# Nanobody substitutions against a DUF2158 protein

The target is a DUF2158 domain-containing protein from Pseudomonadota, or possibly one domain of it: MDLKPGDIVMLKSGGQAMTVAEAGEDSAVCLWMGEEGDLFRETLPLAVLDSIAVEVDDEDDNDDLDEDEQTKVA

The starting nanobody, numbered sequentially along its chain: QVKLEESGGGLVQAGGSLRLSCAASGSISSGYLGGWFRQAPGKEREFVADITSEGGSTYYADSVKGRFTIYRDNYKNTVYLQMNSLKPEDTAVYYCNARHQFEPRAYWGQGTQVTVSS

Every structure and binding effect described here is predicted by computation rather than measured.

## The binder loops around target Met33

True or false: compared with the incumbent (the best design so far, here the starting one), Q101K changes predicted binding very little.

True. Gln101 in the binder's CDR3 rests against target Met33, and lysine does the same. Both have a run of methylene groups that can lie along a methionine, which may explain the tie. A tie leaves the incumbent in place.

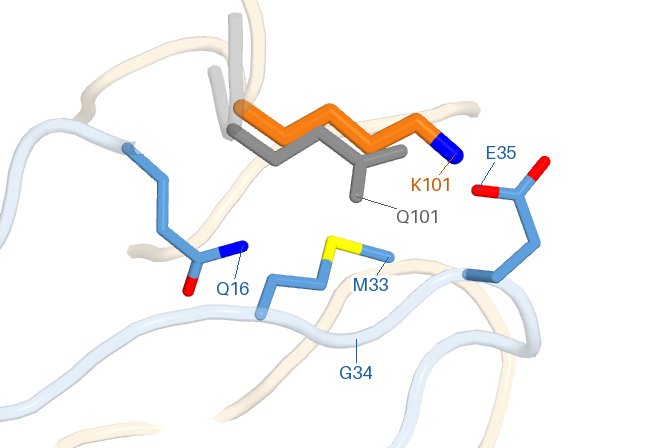
Q101K near target Gln16, Met33, Gly34 and Glu35, with the old side chain gray, the new one orange and the target's residues blue. Here and below, any dashes link polar atoms that lie close in one sampled model; the text goes by what most predictions agree on, which may be fewer bonds.

Is it correct to say that the T52M variant outperforms the incumbent in predicted binding?

No, it underperforms. Thr52 in the binder's CDR2 fits against target Met33, Gly37 and Leu39 and hydrogen-bonds to the Gly37 backbone. Methionine is longer and has no hydroxyl, so it may suit this spot poorly, but the variant cannot be placed reliably enough to tell.

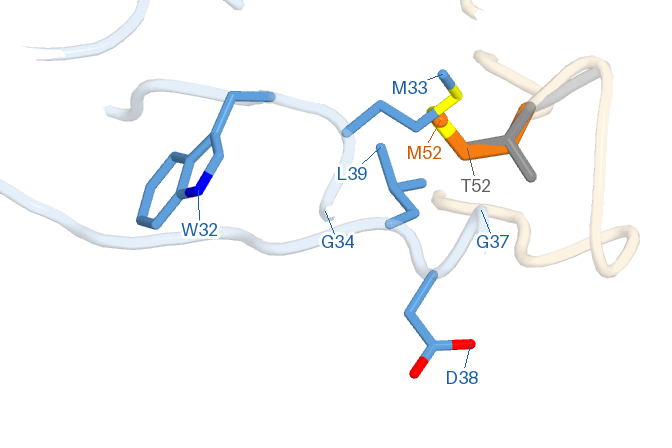
T52M laid onto the earlier design's pose, near target Met33, Gly37, Asp38 and Leu39.

Might G31W/R99K make this nanobody a weaker binder in the model?

Yes, much weaker. In the incumbent, CDR1's Gly31 only grazes target Met33, while CDR3's Arg99 lies against target Ile8, Ala17 and Met18 and hydrogen-bonds to Thr19 and the Ala17 backbone. The variant has no dependable pose. Tryptophan's bulk or the loss of arginine's branched bonding group could be responsible.

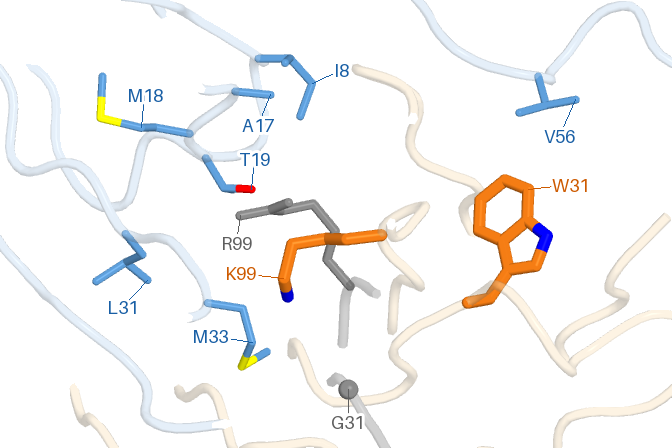
G31W/R99K, with target residues including Ile8, Ala17, Met18, Thr19 and Met33.

## CDR2 along target Leu39

Would you expect Y32R/S57R to help the binder engage the target?

No, it is predicted to hinder engagement. The binder's Tyr32, in CDR1, only brushes target Met33, whereas Ser57 in CDR2 touches target Asp38 and Leu39 and hydrogen-bonds to the Leu39 backbone. Arginine might seem a good partner for Asp38, but the model finds no convincing placement for the variant, and neither substitution can be blamed alone.

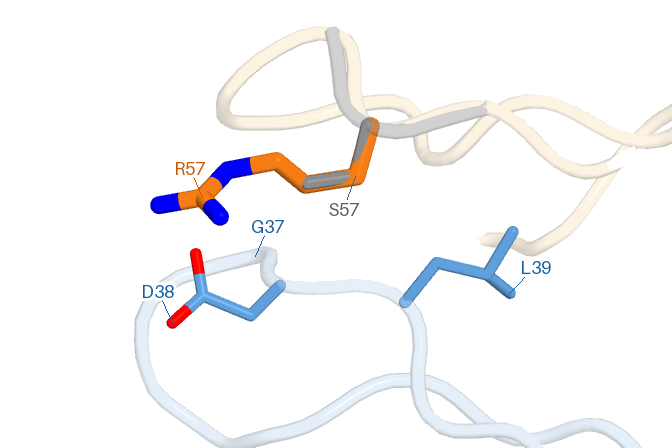
S57R laid onto the earlier design's pose, beside target Gly37, Asp38 and Leu39.

True or false: S57T makes little difference to computed binding.

True. The binder's Thr57 still touches target Leu39 but gives up the backbone hydrogen bond and the contact with Asp38, and nearby binder Tyr59 also leaves Leu39. These contacts appear dispensable in this design, or else threonine's extra methyl group offsets them.

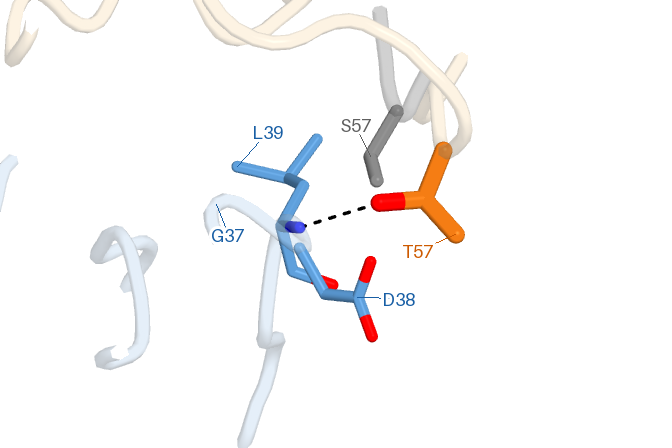
S57T beside target Gly37, Asp38 and Leu39.

Does the S57I/P104M variant outperform the incumbent in the predictions?

No, it is on par. Like threonine, isoleucine at binder position 57 keeps only the contact with target Leu39, which binder Tyr59 again loses. In CDR3, Pro104 touches target Ile52, and methionine reaches Met10 as well. The added nonpolar contact brings no net gain in this pairing.

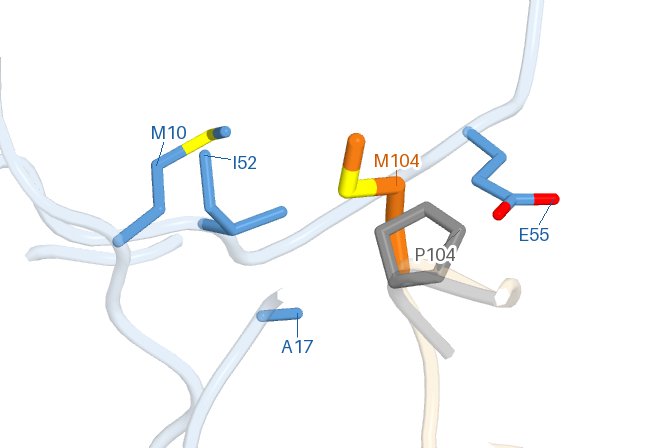
P104M near target Met10, Ala17, Ile52 and Glu55, with the old binder laid onto the new pose.

## CDR3 at target Ile8 and Ala17, and the neighboring CDR2

Could R99L/P104A weaken predicted binding?

No, it strengthens it, and this variant becomes the incumbent. The binder's Leu99 keeps arginine's contacts with target Ile8, Ala17 and Met18 without its hydrogen bonds, while Ala104 only skims target Ala17 and Ile52. Elsewhere, the binder's framework Phe37 gains contact with target Thr19, and its Gln101 bonds to the target's Met33 backbone. Leucine plausibly suits this largely nonpolar patch because it covers it without burying a charge, though the gain belongs to the pair.

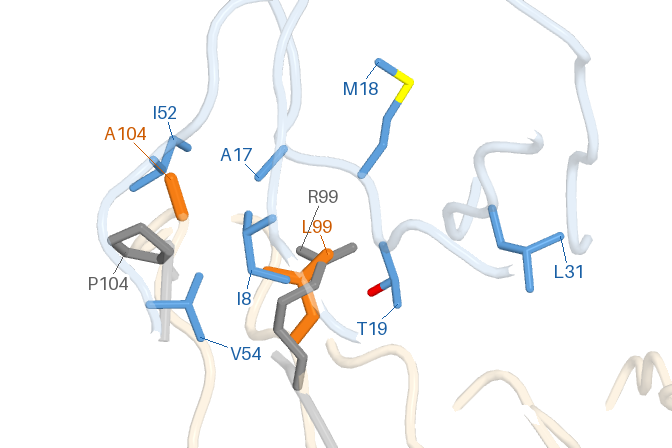
R99L/P104A, with target residues including Ile8, Ala17, Met18, Thr19 and Ile52.

Would you expect S53A/A104P to help engagement?

No, the prediction is that it hinders it. In CDR2, Ala53 sits more firmly on target Met33 than serine does, while the restored Pro104 makes only glancing contact with target Ala17, Ile52 and Val54.

The pose shifts, and binder Gln101 gains hydrogen bonds to target Gln16, Gly34 and Glu35. However, binder Thr52 loses its bond to the target's Gly37 backbone, and binder Glu54 and Tyr59 leave target Met33 and Leu39, respectively. Those CDR2 losses may outweigh the gains.

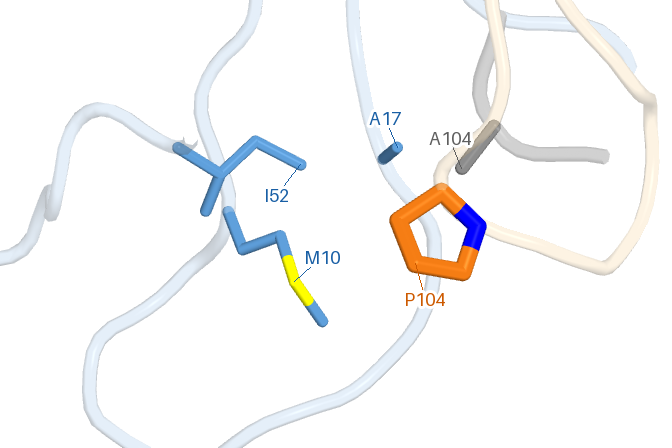
A104P near target Met10, Ala17 and Ile52.

True or false: E54F/S57H leaves modelled binding nearly unchanged.

True. CDR2's Glu54 touches only target Met33, while phenylalanine also spreads over Glu35, Glu36 and Gly37. Histidine at binder position 57 meets target Asp38 and Leu39 just as serine does. The wider contact may add little because an acidic, probably exposed stretch offers a nonpolar ring little to bury against.

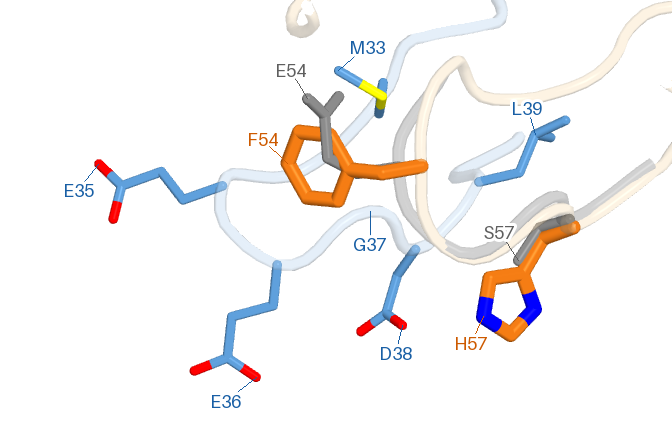
E54F/S57H alongside target Met33, Glu35, Glu36, Gly37, Asp38 and Leu39.

Is it correct that S57P/L99V is predicted to outperform the incumbent?

No, it falls short. The binder's Val99 reaches target Ile8 but not Ala17 or Met18, and its Pro57 keeps target Leu39 but loses Asp38. In the shifted pose, binder Ser53 replaces Glu54 against target Met33, binder Tyr59 leaves target Leu39, and binder Gln101 forms a backbone bond with target Ala17. Valine may be too short for its patch, although proline's constraint on CDR2 could also contribute.

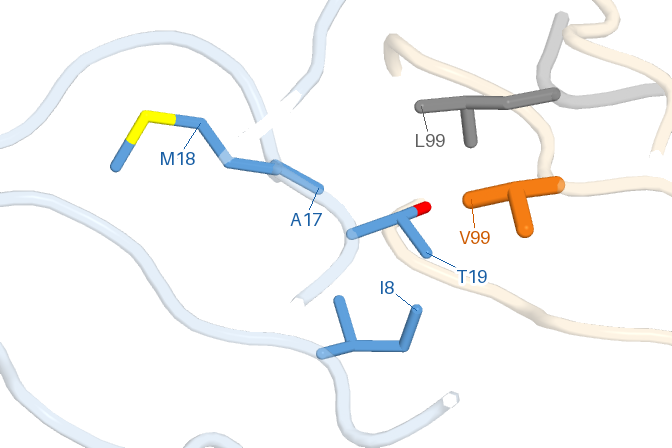
L99V facing target Ile8, Ala17, Met18 and Thr19.

## CDR2 at target Leu31 and Gly37, and CDR3 at Thr19

Might D50S/T52N make the nanobody a weaker binder in the model?

No, a stronger one, and both substitutions join the incumbent. The binder's Asp50 presses on target Leu31, whereas the smaller, neutral serine only brushes Leu31 and Leu39. The binder's Asn52 keeps threonine's contact with target Met33 and its bond to the Gly37 backbone, but lets go of Leu39.

As the pose shifts, binder Leu33 moves from target Trp32 to Met33, binder Ser53 takes over from Glu54 on Met33, and binder Gln101 meets target Gln16. Binder Tyr59 leaves target Leu39. Removing a carboxylate from beside a leucine plausibly helps, but neither substitution is tested alone.

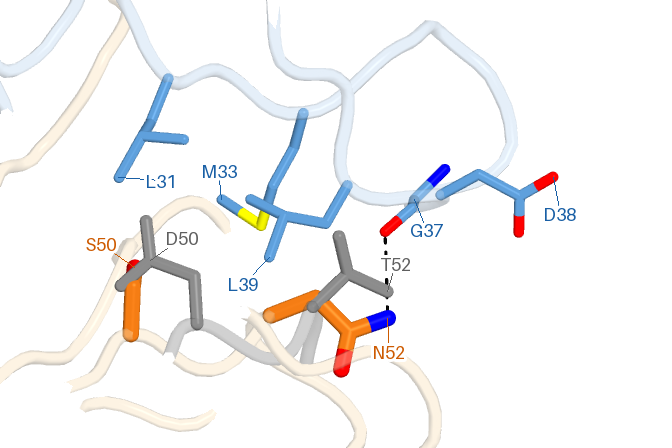
D50S/T52N near target Leu31, Met33, Gly37, Asp38 and Leu39.

Would you expect L99I to help the binder engage the target?

No, it is predicted to hinder engagement severely. The binder's Leu99 now spans target Ile8, Ala17, Met18 and Thr19, while isoleucine keeps only Ile8 and Thr19. The pose moves, and binder Phe37 loses target Thr19. Since the two residues are isomers, shape is the likely cause: isoleucine branches next to the backbone, like valine, and both miss Ala17 and Met18.

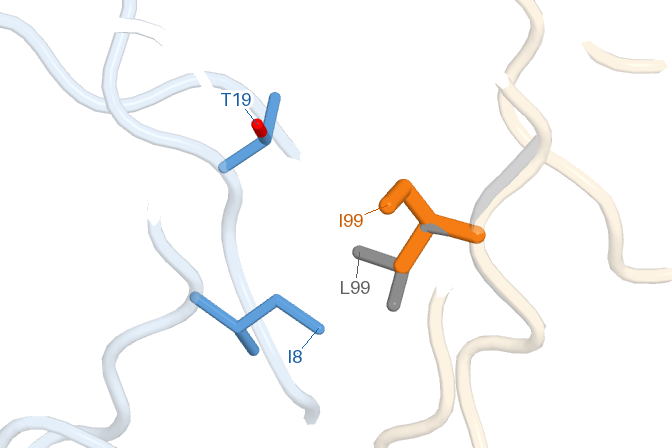
L99I near target Ile8 and Thr19, with the old binder laid onto the new pose.

True or false: N52T/L99H has very little effect on predicted binding.

False; it deteriorates. The binder's Thr52 keeps the bond to target Gly37 and recovers contact with Leu39, while His99 covers target Ile8, Ala17 and Met18 and hydrogen-bonds to Thr19. The pose shifts: binder Glu54 and Tyr59 regain their earlier contacts, but binder Leu33 and Ser53 leave target Met33, and binder Phe37 leaves target Thr19. A polar ring may suit the patch less well than leucine, or the return to threonine may undo a favorable CDR2 arrangement.

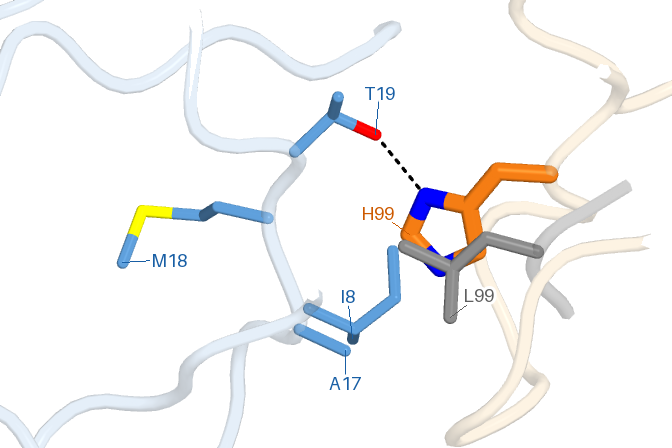
L99H facing target Ile8, Ala17, Met18 and Thr19.

## The target's Trp32 to Leu39 stretch and the edge of the site

Does the Y32F/Q101A variant outperform the incumbent in computed binding?

No, it underperforms. Binder position 32 just grazes target Met33 with either ring. Binder Gln101 lies against target Gln16, Trp32 and Met33 and bonds to the Met33 backbone, while alanine retains only the Gln16 contact and the backbone-to-backbone bond with target Ala17. The shortened side chain is the likelier cause, though the loss of tyrosine's hydroxyl is not tested separately.

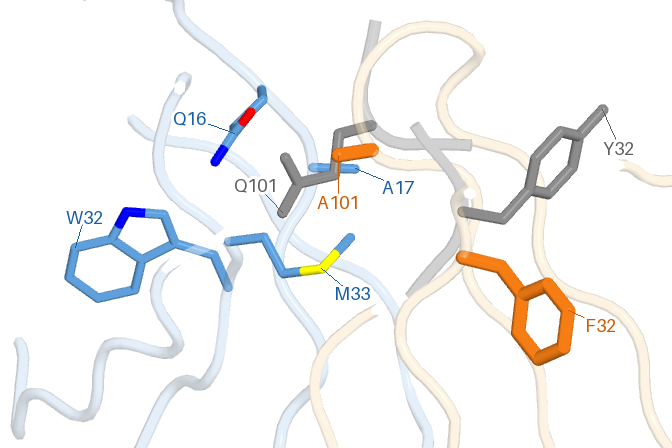
Y32F/Q101A near target Gln16, Ala17, Trp32 and Met33.

Could S57N weaken the binder's predicted hold on the target?

No, it strengthens it, and the substitution is carried forward. In the incumbent, Ser57 merely touches target Leu39. Asparagine keeps that contact and adds a hydrogen bond to the Leu39 backbone, although binder Gln101 loses its backbone bond with target Ala17. The amide probably fits the strand edge well in this pose. Serine's earlier bond there was lost without penalty, so such a bond's value seems to depend on its geometry and surroundings.

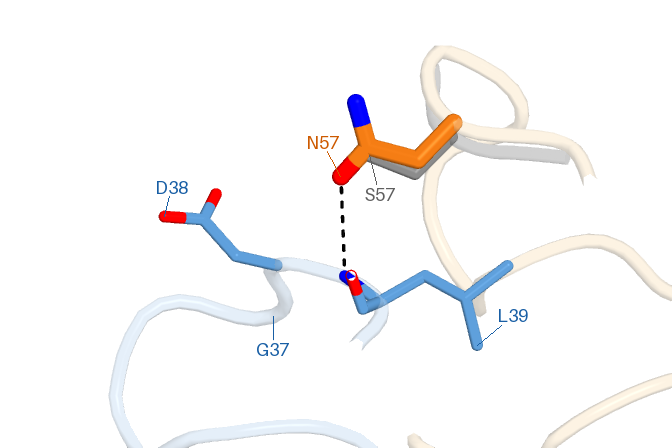
S57N beside target Gly37, Asp38 and Leu39.

Would you expect Y32M/S53W to help engagement?

No, modelled binding is far weaker. The binder's Met32 grazes target Met33 as tyrosine does, but Trp53 loses serine's contact with Met33 and finds no stable replacement. Binder Asn57 also loses its bond to target Leu39, while binder Tyr59 and Gln101 gain bonds to target Arg41 and Ala17, respectively. Tryptophan may be too bulky for CDR2 to sit properly, though methionine could share the blame.

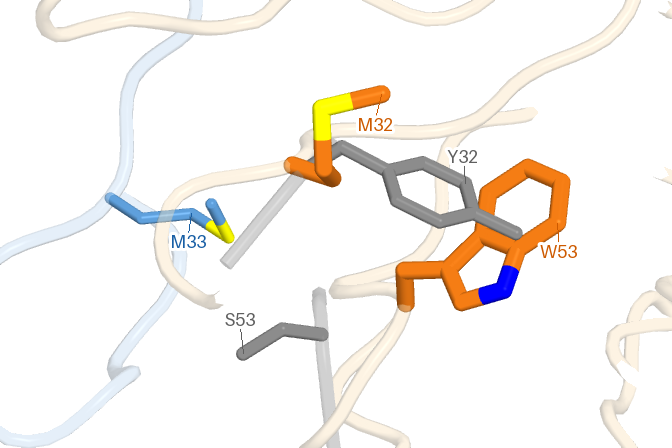
Y32M/S53W near target Met33, with the old binder laid onto the new pose.

True or false: G31S/R105E hardly changes predicted binding.

False; it declines. The binder's Gly31 and CDR3 Arg105 lightly touch target Met33 and Ile8, respectively, and neither replacement makes a lasting contact. Such faint contacts do not explain the decline. Reversing a positive charge against this acidic target may be unfavorable, or CDR1 may need glycine's flexibility.

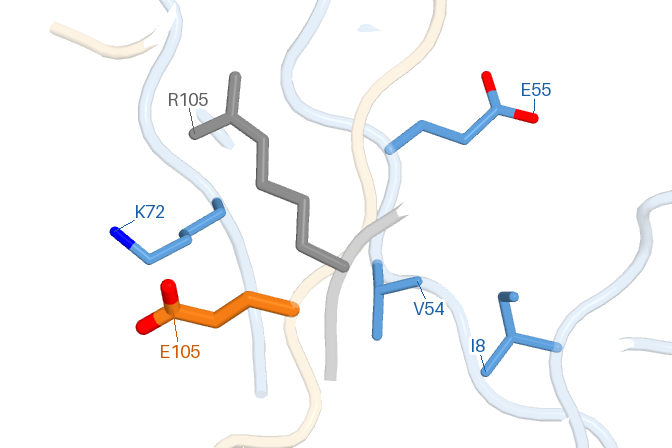
R105E with target Ile8, Val54, Glu55 and Lys72.

## The whole interface

The best design overall carries D50S/T52N/S57N/R99L/P104A. It has a confidently modelled interface and is predicted to bind far better than the starting nanobody.

Its sequence is: QVKLEESGGGLVQAGGSLRLSCAASGSISSGYLGGWFRQAPGKEREFVASINSEGGNTYYADSVKGRFTIYRDNYKNTVYLQMNSLKPEDTAVYYCNALHQFEARAYWGQGTQVTVSS

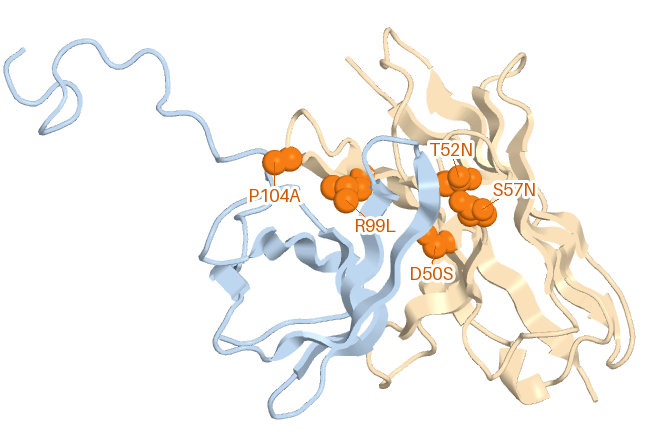
The final complex, with the target pale blue, the binder pale orange and the side chains that differ from the start as orange spheres.

The predictions favor leucine at binder position 99, spanning target Ile8, Ala17, Met18 and Thr19. Around target Met33, they favor the binder's Leu33, a small residue at 53 and a long side chain at 101, where glutamine bonds to the target backbone. In CDR2 they favor compact, neutral, polar residues: Ser50 together with Asn52, which bonds to the backbone of target Gly37, and Asn57, which bonds to that of Leu39. Alanine serves at binder position 104.

Several untested binder residues complete the modelled interface. Phe47 and Tyr59 cover target Leu31, Phe37 and Trp108 lie over target Gly6, Ala106 touches target Ile8, and Arg45 bonds to the backbone of target Pro5.

The predictions most clearly disfavor isoleucine at binder position 99 and methionine at 52. With less certainty, because the substitutions came in pairs, they disfavor valine, histidine or lysine at 99, tryptophan at 31 or 53, arginine or proline at 57, alanine at 101 and glutamate at 105.